Sequence changes in a two-helix minibinder against a DUF4488 domain-containing protein

The target is a DUF4488 domain-containing protein from Bacteroidota, with the sequence MKKLKATLVLFISLFAVSGIKAQTKDFYPGTWDVMIFGTPYGDVKRTFVLERKEGKLGGVIKDSTGAELTKITKVTENGKTAAIDFTSQDYDVTLTIDPVDEDHVKGNLAGFTTTGVRRKEH
The starting minibinder has the sequence QAARRRRLSLKAAAIMAIFAKQFGRRIRELLKRLKKDGTPKSVREFRKDKRAMMEKMFEAMQELFGPDAQ

Predicted structure:
């Protein structure tokens, strides 16, 4: 009776340790469809493809056809906020985003209000 | 013509406002070179460089916010 309970506790503890490591979820990696409101060209959609490599967040920015426009130069994370730096034609640009829920962010790009939606497989 | 020129001027002003801090910093850098040199050649180079910087601002806005060109 006591040996069976000890065996069960060891088994549960092993799963709990593995589960804790496996449950650490990274919010920002994914493909984000970002809407940028009120630009001189109107409301615009750009895709930010984010990935974490060796602990550092990075990625690329694409147009609506899927063509790569530029690469992300640096991402700075401060708490839940991500500041995504990139360059367009020698001008520095930053998208700053915060989580709204599991699949949504809100933010600002170059002074324009933005929203973003995590792209789903479909 | 006047409406067309005003519309282009408003678009340029909006673009410059977006990047005004970076543009202003680079203009001040160019002005330092102009004040140091002061020749007619350096004035022409300043105007050429300023025009090129403005052209790159329009290109940046087109890349970031414009329609898909490619």
């Amino acid at each position: 009776m006591k040996k069976l309970k000890a065996t069960l506790v060891l088994f549960i503890s092993l799963f709990a340790v593995s589960g804790i490591k496996a449950q650490t979820k990274d919010f920002y990696p994914g493909t984000w469809d970002v809407m940028i409101f009120g630009t001189p060209y109107g409301d615009v959609k750009r895709t930010f493809v984010l990935e974490r490599k060796e602990g550092k967040l990075g990625g690329v920015i694409k147009d609506s056809t899927g063509a790569e426009l530029t690469k992300i130069t640096k991402v700075t994370e401060n708490g839940k906020t991500a500041a995504i730096d990139f360059t367009s034609q020698d001008y520095d640009v930053t998208l700053t985003i915060d989580p709204v829920d599991e699949d949504h962010v809100k933010g600002n790009l170059a002074g324009f209000t933005t929203t973003g939606v995590r792209r789903k497989e479909h | 013509q006047a409406a067309r020129r005003r519309r282009l001027s408003l678009k340029a002003a909006a673009i410059m406002a977006i990047f005004a801090k970076q543009f202003g910093r680079r203009i001040r850098e160019l002005l330092k070179r102009l004040k140091k040199d002061g020749t007619p050649k350096s004035v022409r180079e300043f105007r050429k460089d300023k025009r090129a910087m403005m052209e790159k601002m329009f290109e940046a806005m087109q890349e970031l916010f414009g329609p898909d060109a490619q």
Structures and outcomes alike are computed here, resting on a model's own judgement of the interface, and none has been measured.

Step 1 makes the mutations I18L, A60K and L64F in the starting design. Together they are strongly disfavored by the calculation, and the starting design is kept. There, I18 on helix 1 touches the target's P40 and F112, while on helix 2 A60 lies against S88, Q89 and Y91, and L64 against F86, S88 and V93. The model finds no clear placement for the variant, so its new contacts cannot be read. One possible reason is size, since lysine and phenylalanine are both bulkier than the residues they replace at a close-fitting helix.

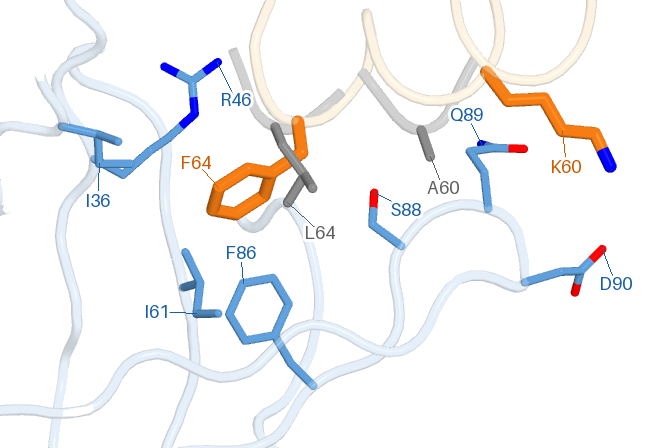
Close-up of L64F and A60K, with the old side chains in gray, the new ones in orange and the target's residues, including F86, S88 and Q89, in blue. These views use one predicted model apiece and draw its polar contacts as dashes; some don't hold up in repeat predictions, and the text doesn't count them.

Step 2 returns to the starting design and introduces F58L, E59K, E63N and L64V, all on helix 2. Predicted binding is about as strong as before, and the starting design stays in place. K59 still rests on the target's Q89, and N63 keeps both its backbone hydrogen bond to R46 and its hydrogen bond to S88, though not the contact with L69. V64 retains F86 but gives up S88 and V93. Valine is smaller yet still hydrophobic, which may be why the loss is tolerated.

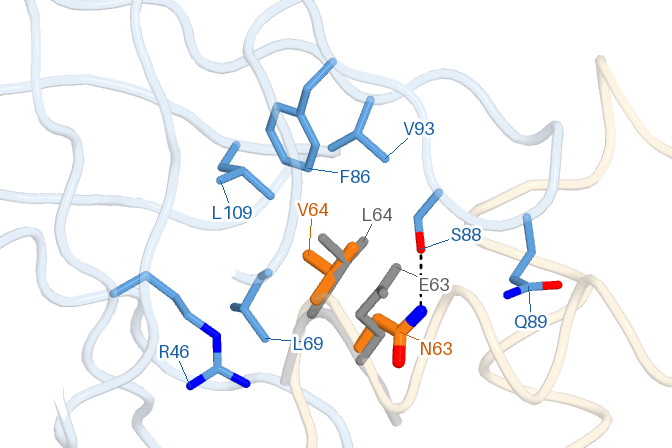
Close-up of L64V and E63N beside the target's R46, F86, S88 and V93.

Step 3 tries I18V, M53I and A69S on the starting design. The set is predicted to be harmless, but it brings no gain and is not carried forward. V18 keeps the target's F112 and loses P40, as might be expected of a shorter side chain. Position 53, on helix 2, holds Y91 through the binder's backbone, and that hydrogen bond survives the change to isoleucine. Residue 69, in the loop after helix 2, has no steady contact before or after.

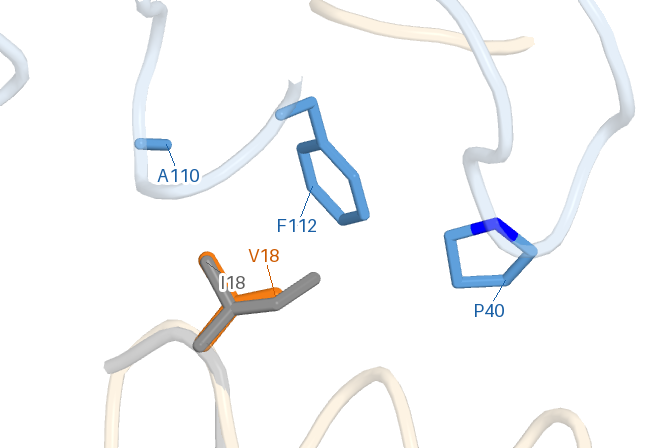
Close-up of I18V beside the target's P40, A110 and F112.

Step 4 combines I18V, Q22Y, L64F and G66A, again on the starting design. The variant ranks far lower, and the starting design remains the best design so far. Q22 on helix 1 touches the target's Y91 and D92, and its side chain hydrogen-bonds to the backbone of D92; G66, in the loop, offers its own backbone to R46. No reliable pose emerges for the variant. I18V was harmless in other company in step 3, so the trouble more likely lies among the other three, though nothing here separates them.

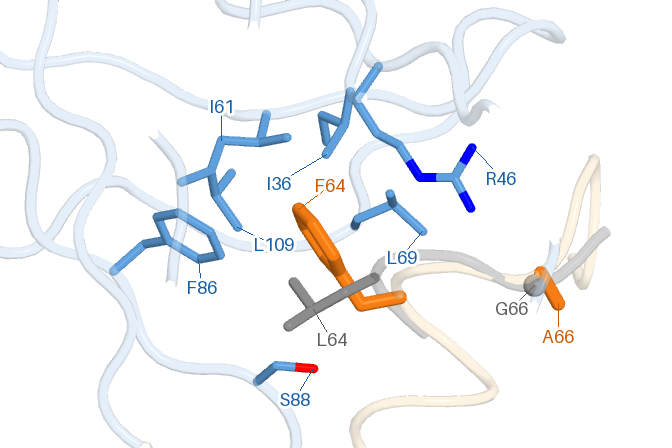
Close-up of L64F and G66A beside the target's R46, F86, S88 and L109.

Step 5 places A14T, F23H, K56E and L64I in the starting design. Predicted binding is much weaker, and the starting design is kept. I64 holds every contact that L64 had, and H23 even gains a hydrogen bond to the backbone of the target's D90. Against this, T14 loses P40, R26 loses its own hydrogen bond to D90, and E56 replaces a lysine that formed a salt bridge with D90. Putting a negative charge near that aspartate is a plausible cause, but not an isolated one.

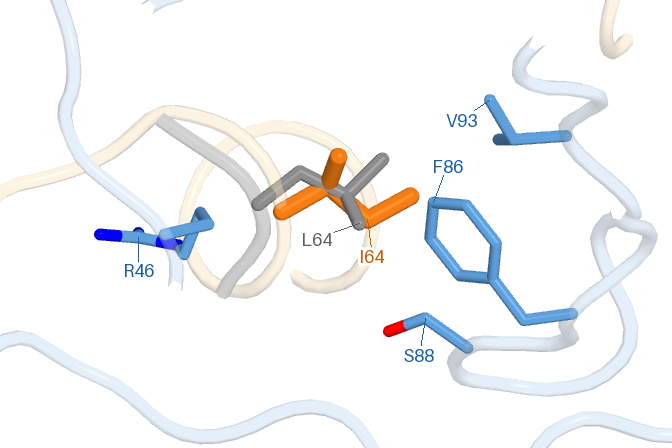
Close-up of L64I beside the target's R46, F86, S88 and V93.

Step 6 applies R26K, K35A, K56N and E59R to the starting design. The modelled interface improves, and this variant becomes the best design so far. K26 keeps the side-chain hydrogen bond to the backbone of the target's D90 and adds contact with Y91. N56 gives up the salt bridge with D90 and rests on Q89 instead, while R59 touches Q89 just as E59 did. K35 has no steady contact, nor does A35. Exchanging a negative for a positive charge at position 59, close to an acidic stretch of the target, may help, but the four mutations cannot be told apart.

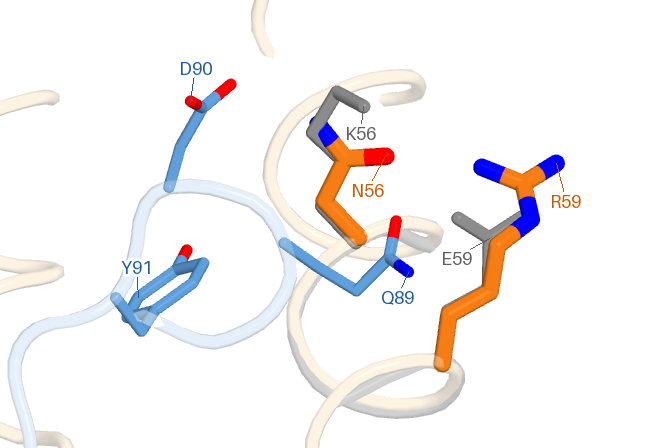
Close-up of K56N and E59R beside the target's Q89, D90 and Y91.

Step 7 builds on that design with K26N, A60S and D68R. The calculation disfavors the set heavily, and the best design so far is unchanged. In it, D68 in the loop forms a salt bridge with the target's R46 and a hydrogen bond with S64, although it also sits near the like-charged D63. The variant has no trustworthy pose. An arginine at position 68 would probably repel R46, which would outweigh any relief from D63.

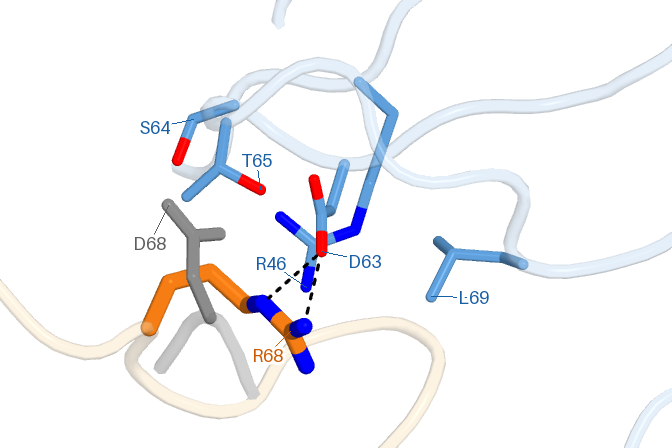
Close-up of D68R beside the target's R46, D63, S64, T65 and L69.

Step 8 tests I18L, K26Y, Q62Y and D68H on the best design so far. They are predicted to be very harmful as a group, and none is retained. K26 would lose the charged side chain that reaches the backbone of the target's D90, and D68 the negative charge that pairs with R46; Q62 makes only slight contact with Y41 and R46 to begin with. As the model gives no dependable pose, the loss of those charges is a likely explanation rather than an observed one.

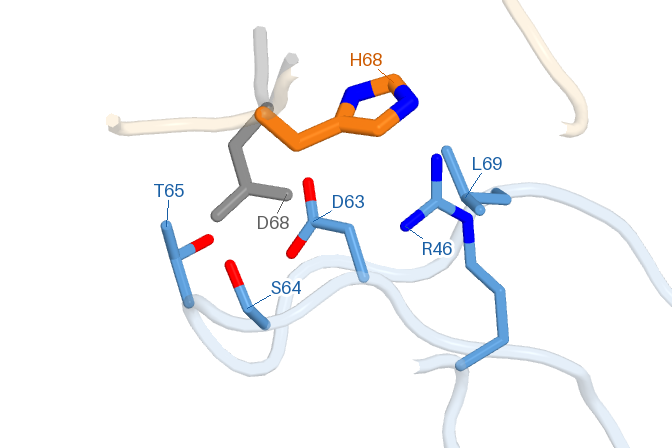
Close-up of D68H beside the target's R46, D63, S64, T65 and L69.

Step 9 introduces F19Y, A60M and F65Y into the best design so far. The variant ranks far lower, and the design from step 6 stands. F19 on helix 1 lies against the target's Y91 and V93, and F65, near the end of helix 2, fills a largely hydrophobic site made by I36, T39, Y41, L109 and F112. The binding mode is not resolved for the variant. Each tyrosine adds a polar hydroxyl where the surroundings are mostly greasy, which may be part of the cost.

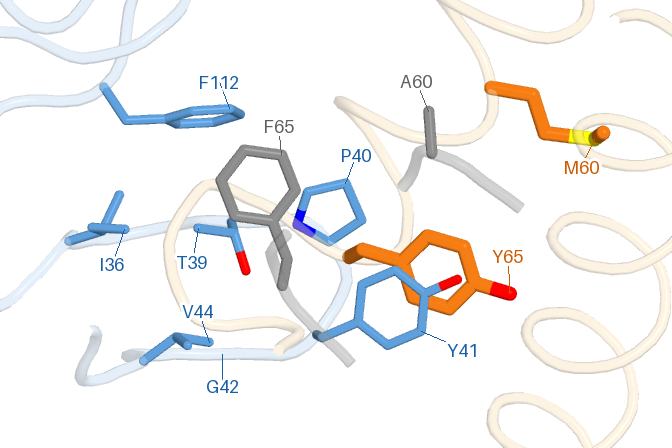
Close-up of F65Y and A60M, laid onto the earlier design's pose, beside the target's I36, Y41 and F112.

Step 10 makes K11E, F19A and Q22F in the best design so far. Predicted binding becomes much weaker, and the mutations are dropped. K11 has only a light touch on the target's P40 and Y41. The other two positions do more: alanine would remove most of the hydrophobic surface that F19 offers Y91 and V93, and phenylalanine cannot make the side-chain hydrogen bond that Q22 makes to D92. Either loss could matter, and with no clear pose the step does not say which.

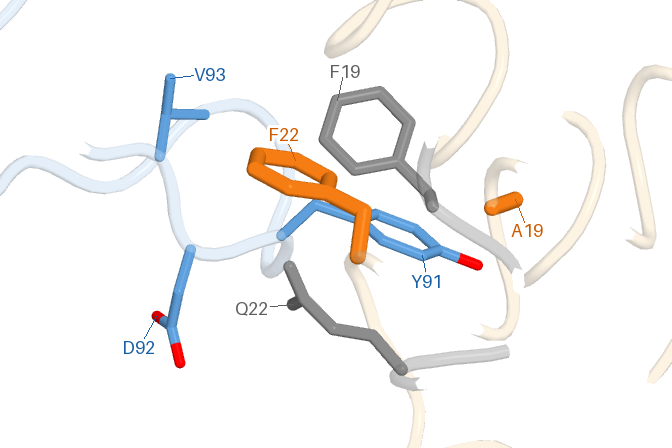
Close-up of Q22F and F19A, laid onto the earlier design's pose, beside the target's Y91, D92 and V93.

Step 11 changes helix 1 of the best design so far with L10K, K11V and A20G. The set is favored by the calculation, and it becomes the new best design so far. K10 now rests on the target's P40, where L10 had no steady contact, and V11 sits more firmly on P40 and Y41 than K11 did. Residue 20 touches nothing in either form. Elsewhere, I18 gains A110 and N56 gains Y91. A hydrophobic valine plausibly suits the proline and tyrosine better than a lysine, though its share of the gain is not isolated.

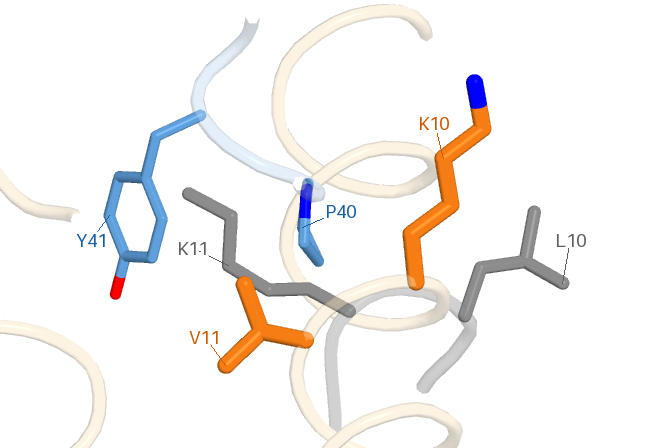
Close-up of K11V and L10K beside the target's P40 and Y41.

Step 12 adds Q62V, L64T and D68P to that design. The modelled interface deteriorates badly, and the design from step 11 is kept. T64 keeps only a hydrogen bond to the target's S88, losing F86, V93 and the backbone hydrogen bond to R46. P68 loses the salt bridge with R46 and the contacts with D63, S64 and T65, touching Y41 instead. V62 touches the target as lightly as Q62 did. A small polar threonine is a poor match for F86 and V93, and proline cannot replace the charge of D68.

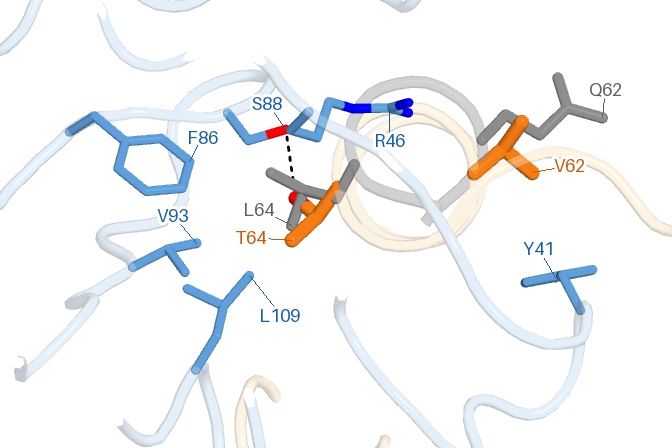
Close-up of L64T and Q62V beside the target's R46, F86, S88 and V93.

Step 13 tries F19Q, N56H, E63K and P67N on the best design so far. These are strongly disfavored, and nothing is carried forward. N56 touches the target's Q89 and Y91, E63 hydrogen-bonds to S88 and through its backbone to R46, and P67 has no steady contact. The variant's pose is too uncertain to interpret. Polar glutamine in place of F19, against Y91 and V93, is one probable fault, and a lysine at position 63 near R46 may be another.

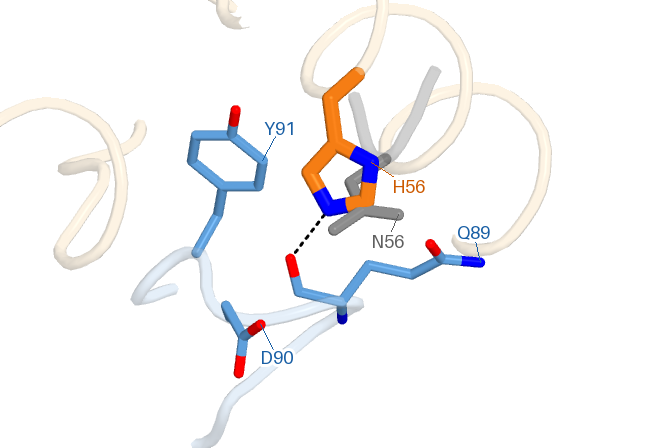
Close-up of N56H beside the target's Q89, D90 and Y91.

Step 14 puts F19N, A60R and F65E into the best design so far. The result ranks far lower, leaving that design in place. Two aromatic contacts are replaced by polar or charged side chains, and the small A60, against the target's S88 and Q89, by a long one. The model cannot place the variant with confidence. A negative charge at position 65, among I36, L109 and F112, is expected to be especially unwelcome.

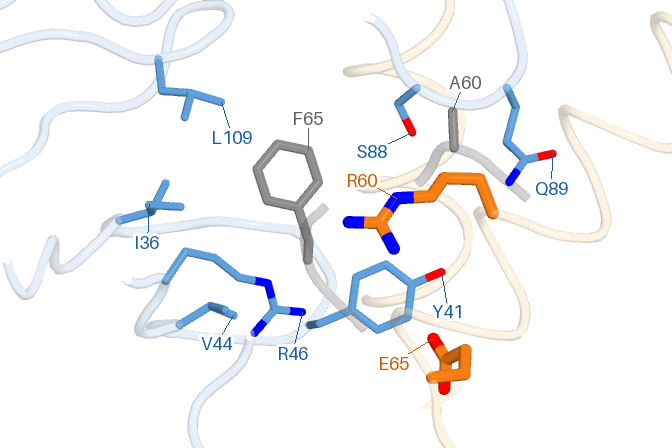
Close-up of F65E and A60R, laid onto the earlier design's pose, beside the target's I36, Y41, S88 and L109.

Step 15 combines Q22R, R59S, E63S and G66Y in the best design so far. Predicted binding is again much weaker, and the best design so far does not change. R59 touches the target's Q89, and G66 hydrogen-bonds to R46 through its backbone. No firm pose is available. Tyrosine brings a large side chain to a place where glycine has none, so crowding is a reasonable suspicion, shared with the loss of Q22 and E63.

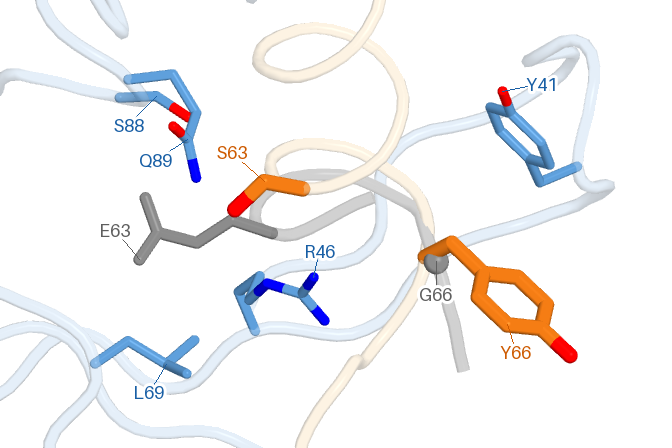
Close-up of E63S and G66Y beside the target's Y41, R46, L69 and S88.

Step 16 makes P40A, M53I and M57A, all on helix 2 of the best design so far. They are predicted to be harmless, without being an improvement, so the design from step 11 stays. The binder's own P40 has no steady contact, I53 keeps the backbone hydrogen bond to the target's Y91, and A57 still touches Y91. N56 loses Y91 and M61 loses Y41, evidently at little cost. The length of M57 seems not to be essential.

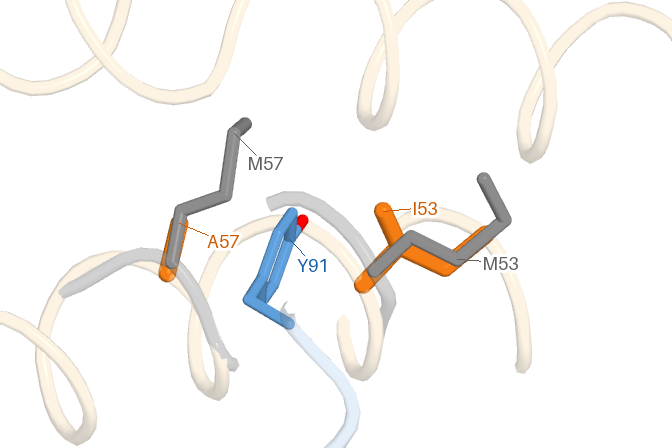
Close-up of M53I and M57A beside the target's Y91.

Step 17 applies K10M, I18F, K26R and R59K to the best design so far. The set is predicted to be very harmful, and it is rejected. M10 loses the target's P40, F18 exchanges F112 for V93 while keeping A110, and R26 keeps its hydrogen bond to D90 but not its contact with Y91. K59 still rests on Q89. V11, A14 and M61 also lose contacts with P40 or Y41. The larger phenylalanine may disturb the packing of helix 1, though K10M could contribute.

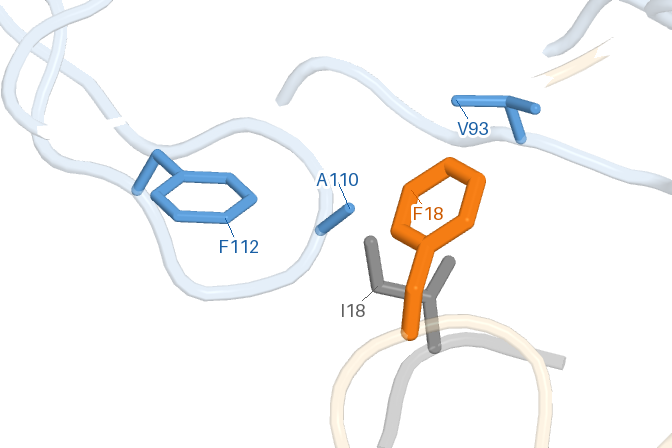
Close-up of I18F beside the target's V93, A110 and F112.

The best design overall is the one from step 11, which ranks far above the starting design and carries R26K, K35A, K56N, E59R, L10K, K11V and A20G. Its sequence is QAARRRRLSKVAAAIMAIFGKQFGRKIRELLKRLAKDGTPKSVREFRKDKRAMMENMFRAMQELFGPDAQ

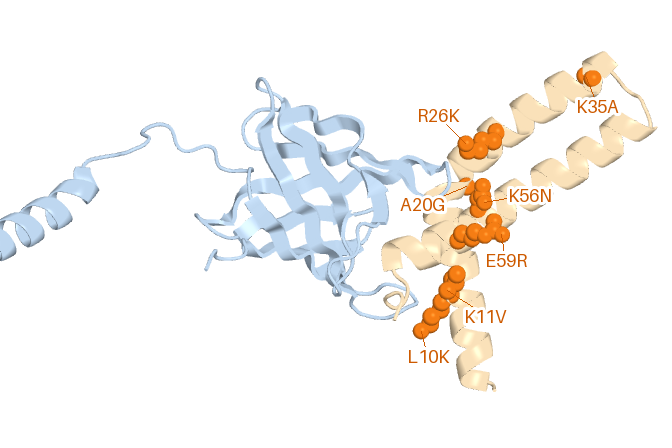
The whole complex, with the target in pale blue, the binder in pale orange and the side chains that differ from the start as orange spheres.

Taken together, the predictions favor a binder that presents hydrophobic side chains to the target's exposed greasy patches. Phenylalanine at 19 faces Y91 and V93, and phenylalanine at 65 fills the site around I36, Y41, L109 and F112; every replacement tried at either position came in a set that ranked far lower, even tyrosine. Position 64 calls for a medium-sized aliphatic residue: leucine serves, valine was tolerated, and phenylalanine and threonine appeared only in failing sets. Isoleucine suits position 18 and valine may replace it, whereas leucine and phenylalanine fared badly in company. Around P40 and Y41, valine at 11 and lysine at 10 arrived together with a gain.

The polar contacts are more specific. The predictions favor glutamine at 22 for the backbone of D92, lysine at 26 for the backbone of D90, and aspartate at 68 for R46 and S64. At 63, glutamate or asparagine can hold S88. Near D90, a negative charge at 56 is best avoided, while asparagine there and arginine at 59 belong to the best design. Alanine at 60 and glycine at 66 are best left small, since every larger residue tried there came in a failing set. Positions 53 and 57 are more forgiving. Because nearly all these mutations were tested in groups, each preference is a working guide rather than an isolated effect, and whether any of these designs binds is unknown.